Interviewer: What is the target?

Designer: A PaaI family thioesterase from Oceanidesulfovibrio, possibly just one domain of it. The binder is a nanobody.

Interviewer: These are the sequences, numbered sequentially rather than by an antibody scheme.

Target: MVSSDYLNALLRGDLHVNRLFAFLGVEVVVLEPEECVLGLVIRPELLQGAGIMPGGIAATLLDEAMAHVVLAGMQNSQSTATVELSVRFLAPVAESEHVTARARPLKRGKRVVTVEAELLKDDGTIAAKGMASFLVT

Starting nanobody: QVQLVESGGGLVQAGGSLRLSCAASGIVSKIFFMGWYRQAPGKERELVAGIFLRTDSTYYADSVKGRFTISRDNAKNTVYLQMNSLKPEDTAVYYCAALGIGPRIYRYWGQGTQVTVSS

Structure prediction before any mutation:
């Protein structure tokens, strides 16, 4: 159920097509078969009790960036699901920091796409790295 | 590859207003986010307001919500920060920044402009 209309709506910033992006405040910077870049400024609502971005939010951004690079390379009739996700957390992200999740395919097989991503702070610090496998049906 | 030119800082009494502007030039087609950061003495530089250029989606720090407004001129690659109801706590050097996409994410800075709010 992938649609070029869905992907184009994301590029226009039409928030109703992805309620998670709307909720988090995610912006789509790049959405192409070879690269997806998502941007986010960390609001207070996204912080855990210690005042930093939770690992779960970082993992969500990475998973979404990787999923959308898969979607950008799929036919309109296909769908995808995350089969496996692993994340390594490397540095904290504070309130009001801007972060970027950048994903690229490692291998685009017929039914399984393997993807890597990194979560970057504006100073170039890698806050997290991820890898995932996606089933394409 | 991107140059940022700021203007509009100065001295103002509490309760007053200022409007900052930042014009981007050079290879501006890769810029996806522009924003205003500020740095008070002894503090880290912090993002105050930002705008995503594809969608015009905006961000504001809680300390300035309702008082500051970021906007842009679509034709000129220029962003503005309208700063109303200024407080002494807003005193800082204000920096325009732009983020560009390339082989990596690039951040560009303006030279900074002083905003001083007297009580």
């Amino acid at each position: 159920m992938v649609s070029s209309d869905y992907l184009n709506a994301l590029l226009r910033g039409d928030l109703h097509v992805n309620r998670l992006f709307a909720f988090l405040g995610v912006e789509v910077v790049v959405l192409e078969p070879e690269e997806c870049v998502l941007g986010l400024v960390i609001r207070p609502e996204l912080l855990q009790g210690a005042g930093i971005m939770p690992g779960g939010i970082a993992a969500t951004l990475l998973d979404e960036a990787m999923a959308h690079v898969v979607l950008a390379g799929m036919q309109n009739s296909q769908s995808t699901a995350t089969v496996e996700l692993s994340v390594r957390f490397l540095a904290p992200v504070a309130e009001s920091e801007h972060v970027t999740a950048r994903a690229r395919p490692l291998k685009r097989g017929k039914r399984v796409v393997t993807v890597e991503a990194e979560l970057l702070k504006d100073d170039g610090t890698i806050a997290a790295k991820g890898m995932a496998s996606f089933l394409v049906t | 590859q991107v140059q940022l030119v700021e203007s509009g800082g100065g001295l103002v009494q509490a309760g007053g207003s200022l409007r900052l502007s930042c014009a981007a030039s050079g290879i501006v087609s890769k810029i996806f986010f522009m924003g205003w950061y500020r740095q008070a003495p002894g503090k880290e530089r912090e993002l105050v307001a930002g705008i995503f250029l594809r969608t015009d989606s905006t961000y504001y720090a809680d300390s300035v919500k309702g008082r500051f407004t970021i906007s842009r001129d679509n034709a000129k690659n220029t962003v503005y920060l309208q700063m109303n109801s200024l407080k002494p706590e807003d005193t800082a050097v204000y920096y325009c920044a732009a983020l560009g996409i390339g082989p990596r994410i690039y951040r560009y800075w303006g030279q900074g402009t002083q905003v001083t709010v007297s009580s």

Where is the site?

Designer: Mostly on the target's strands, around Glu27, Val29, Val41, His98 and Arg102, and on the loop carrying Asp122. The structures are models, and every effect on binding comes from a computed interface score rather than an experiment.

Interviewer: Each round substitutes one nanobody residue in the incumbent, the best design so far. What about Tyr59→Phe, in CDR2?

Designer: Tyr59 lies against target Val41 and Ser96, hydrogen-bonding to the serine. The score is essentially unchanged, so the incumbent stays. Phenylalanine retains both neighbors without the bond, suggesting the hydroxyl is dispensable.

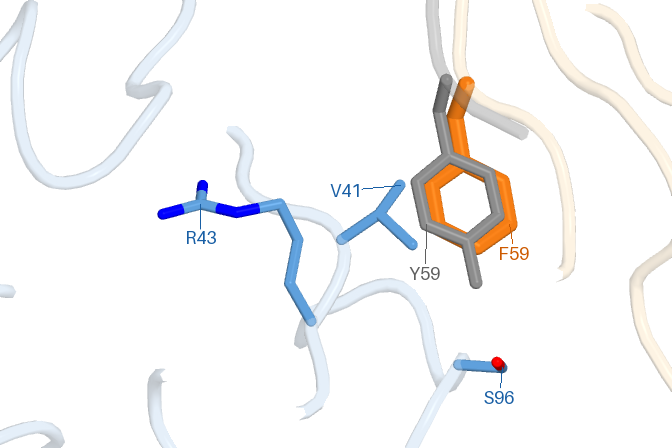
Tyr59→Phe near target Val41, Arg43 and Ser96, with the old side chain gray, the new orange and the target blue. Dashes in these pictures mark polar contacts in a single prediction; the text counts only contacts that most of the models share.

Interviewer: And Phe33→Trp, in CDR1?

Designer: Phe33 touches target Val41 and His98. The substitution is expected to hurt and is dropped. The model cannot place this variant reliably, so contacts offer no explanation.

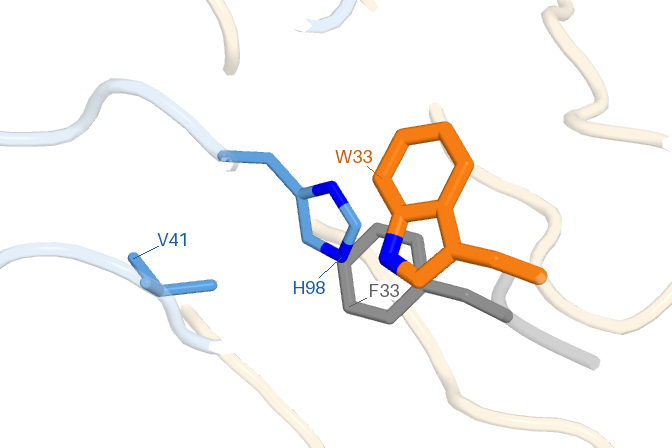
Phe33→Trp with target Val41 and His98.

Interviewer: What does Arg107→Ser do in CDR3?

Designer: Arg107 rests against target Asp122. The variant is far superior by the score and becomes the incumbent. Serine hydrogen-bonds to the Asp122 backbone, and the nanobody's Tyr37 now packs against that aspartate. A short side chain probably lets the target loop settle in.

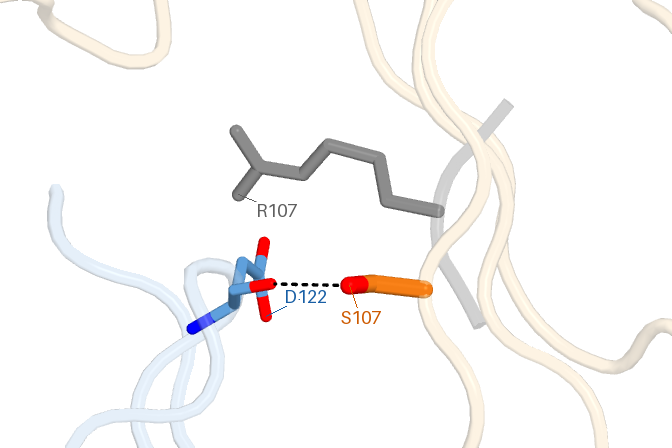
Arg107→Ser beside target Asp122.

Interviewer: How about Ile101→Ser, in the same CDR?

Designer: Ile101 covers target Val29, Val30 and Val37. Binding is predicted to be much weaker, so isoleucine stays. Serine only grazes target Val30 and Glu35, and is presumably too small and polar for this greasy patch.

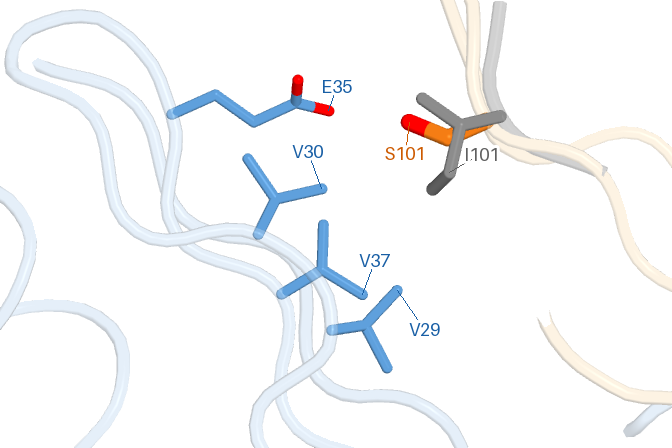
Ile101→Ser with target Val29, Val30, Glu35 and Val37.

Interviewer: And Phe52→Leu, in CDR2?

Designer: Phe52 spans target Glu27, Gly39, Val41 and His98. Leucine is computed to be unfavorable and is set aside. It reaches only Glu27, which the nanobody's Thr55 no longer contacts. The broad ring seems necessary to cover this surface.

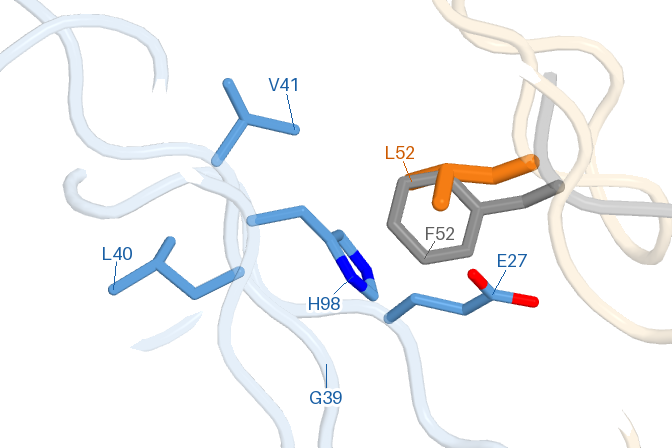
Phe52→Leu with target Glu27, Gly39, Val41 and His98.

Interviewer: What happens with Phe33→Trp now that Ser107 is present?

Designer: Here Phe33 touches only target His98. The variant is predicted to bind much more tightly and takes over as incumbent. Tryptophan contacts target Glu27, Val41 and His98 and donates a hydrogen bond to Asp122. Only position 107 differs from the earlier attempt, so serine may leave tryptophan access to Asp122 that arginine denied.

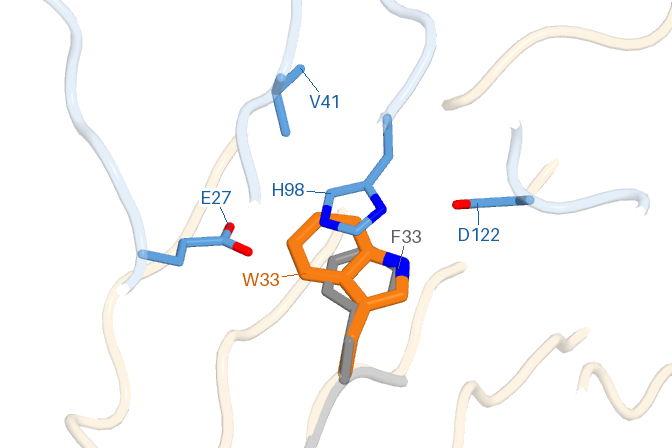
Phe33→Trp with target Glu27, Val41, His98 and Asp122.

Interviewer: Then Ser107→Lys?

Designer: Ser107 bonds to the backbone of target Asp122. Lysine is expected to hurt badly, and serine remains. Although lysine forms a salt bridge with Asp122, the nanobody's Trp33 loses its bond there, along with its contacts to target Glu27 and Val41. Like arginine, it probably crowds the spot.

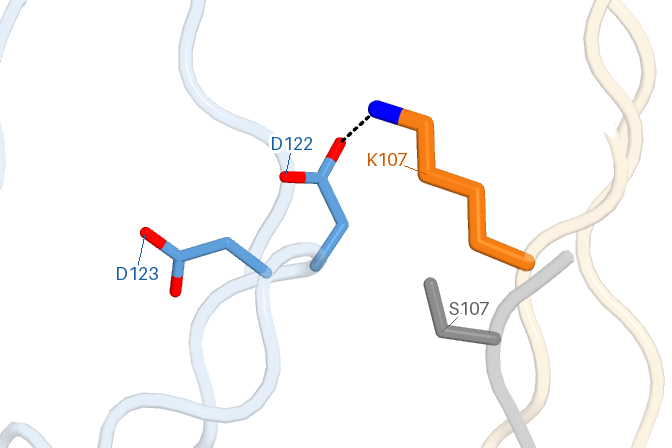
Ser107→Lys near target Asp122 and Asp123.

Interviewer: What about Pro103→Trp, in CDR3?

Designer: Pro103 makes backbone hydrogen bonds with target Arg102 and Arg104. The variant is inferior by the score and is discarded. Those bonds survive, but the indole adds no contact of its own. Proline's rigidity may help shape the loop, though the contacts don't settle this.

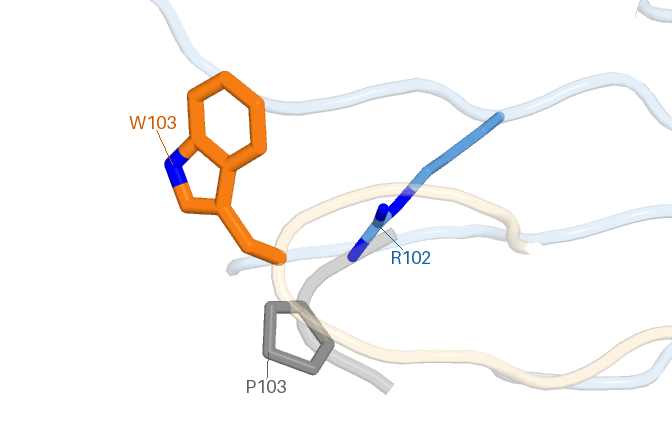
Pro103→Trp beside target Arg102.

Interviewer: And Phe52→Val?

Designer: Phe52 now lies over target Glu27, Val28 and Val29. Weaker binding is predicted, so the incumbent holds. Valine reaches just Glu27, and the nanobody's Trp33 loses three interactions, including its bond to target Asp122. The ring at 52 may help position Trp33.

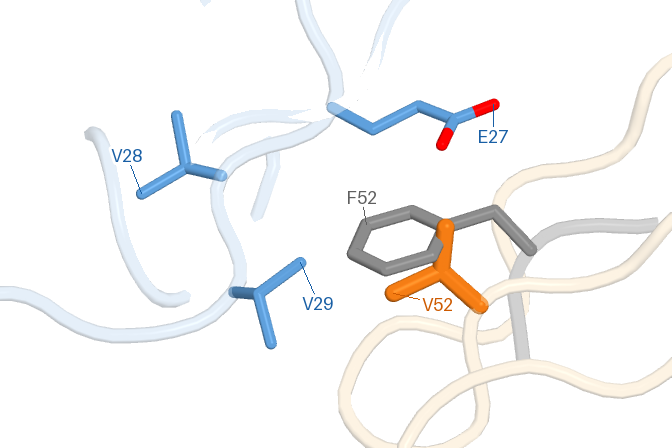
Phe52→Val with target Glu27, Val28 and Val29.

Interviewer: How does Phe32→Tyr fare in CDR1?

Designer: Phe32 sits against target Val29. The substitution is computed to be about neutral and is not kept. Tyrosine preserves that contact and hydrogen-bonds to target Thr100, while nearby contacts reshuffle, apparently without net gain.

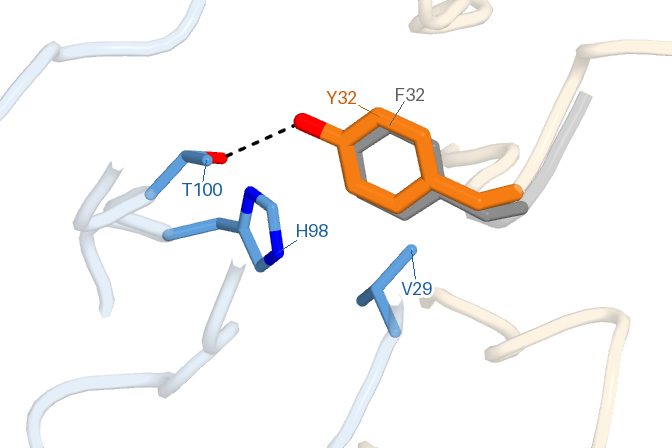
Phe32→Tyr with target Val29, His98 and Thr100.

Interviewer: And Phe32→Leu?

Designer: Starting from that same Val29 contact, leucine is far inferior by the score, so phenylalanine stays. No trustworthy binding arrangement emerges to explain why. Since tyrosine is tolerated, I infer that an aromatic ring matters here.

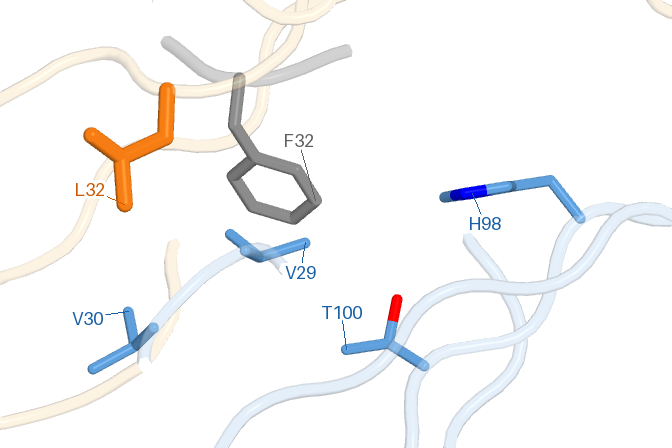
Phe32→Leu with target Val29, Val30, His98 and Thr100.

Interviewer: What of Trp33→Tyr?

Designer: Trp33 contacts target Glu27, Val41 and His98 and bonds to Asp122. Tyrosine is expected to hurt and is not adopted. It retains only His98, as phenylalanine did alongside Ser107. The indole's size and NH donor seem to suit this pocket better than either single ring.

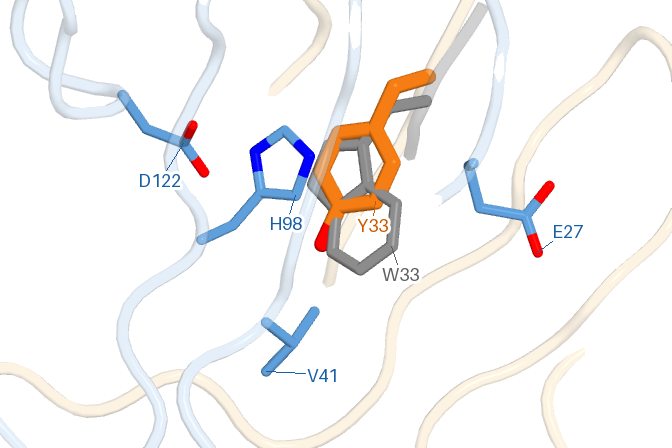
Trp33→Tyr with target Glu27, Val41, His98 and Asp122.

Interviewer: And Arg54→Lys, in CDR2?

Designer: Arg54 leans on target Leu11 and bonds to the backbone of Val28 and Val29. Predicted binding hardly moves, and arginine is retained. Lysine gives up Leu11 but keeps both bonds, so a long, positive donor may be enough.

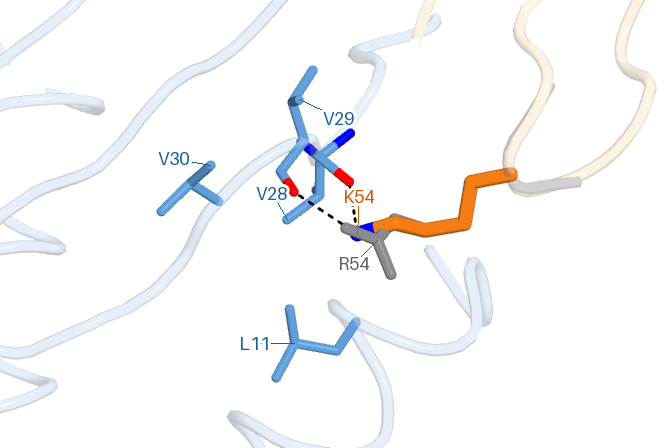
Arg54→Lys with target Leu11, Val28, Val29 and Val30.

Interviewer: What does Ile105→Glu do in CDR3?

Designer: Ile105 nestles among target Val37, Thr100, Arg102 and Leu120. Glutamate is computed to be highly unfavorable, leaving the incumbent in place. It finds no lasting partner, even with Arg102 in the area, and the nanobody's Pro103 and Trp33 lose their hydrogen bonds. A charge probably cannot replace this hydrophobic anchor.

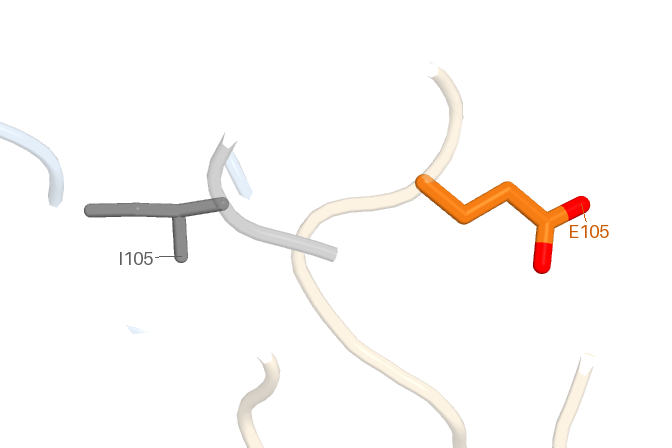
Ile105→Glu, with the old binder overlaid on the new pose and no target residue close enough to draw.

Interviewer: And Phe52→Ile?

Designer: Phe52 still covers target Glu27, Val28 and Val29. The prediction is much weaker binding, so this is dropped. Isoleucine touches only Glu27, and the nanobody's Trp33 loses the same interactions as with valine. The missing ring is a likely cause, but the contacts don't explain the steeper penalty.

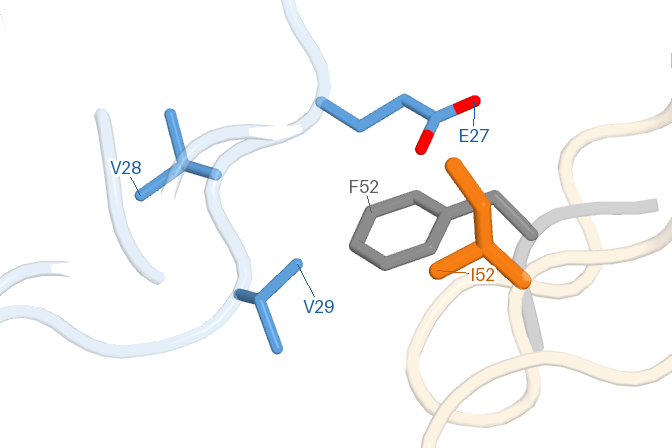
Phe52→Ile with target Glu27, Val28 and Val29.

Interviewer: How about Phe52→Tyr?

Designer: The phenylalanine has those same three neighbors. Tyrosine is superior by the score and becomes the incumbent. It packs against target Glu27, Val29, Gly39 and His98, and hydrogen-bonds to His98 and the Leu40 backbone. The nanobody's Trp33 gives up Glu27 and Val41 but keeps its Asp122 bond. Preserving the ring while adding a hydroxyl with polar partners probably accounts for the gain.

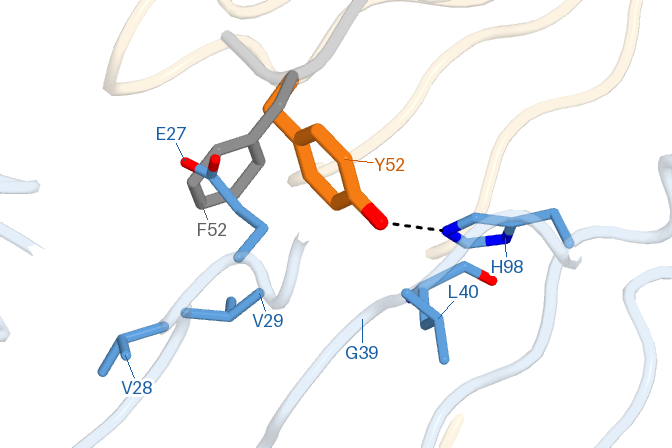
Phe52→Tyr with target Glu27, Val28, Val29, Gly39, Leu40 and His98.

Interviewer: Which design comes out best overall?

Designer: The one carrying Arg107→Ser + Phe33→Trp + Phe52→Tyr. It is predicted to bind far more tightly than the start, with a confidently modelled interface, though real binding is untested.

Its sequence: QVQLVESGGGLVQAGGSLRLSCAASGIVSKIFWMGWYRQAPGKERELVAGIYLRTDSTYYADSVKGRFTISRDNAKNTVYLQMNSLKPEDTAVYYCAALGIGPRIYSYWGQGTQVTVSS

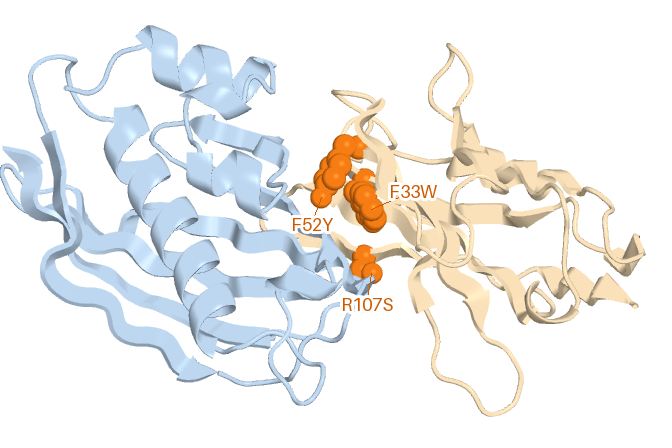
The final complex, with the target pale blue, the nanobody pale orange and the substituted side chains as orange spheres.

Interviewer: So what does this target want from a binder?

Designer: The predictions favor aromatic rings over its strands: phenylalanine or tyrosine at nanobody position 32 against Val29, tyrosine at 52 bonding to Leu40 and His98, and tryptophan at 33 reaching Asp122. That tryptophan pays off with a small serine at 107, which bonds to the Asp122 backbone.

In CDR3, they favor proline at 103 and hydrophobic isoleucines at 105 and 101, although the latter makes no clear contact in the final model. Position 54 accepts arginine or lysine, and 59 accepts tyrosine or phenylalanine.

They argue against aliphatic replacements at 32 and 52, polar or charged ones for those isoleucines, and long positive side chains at 107, even when a salt bridge forms.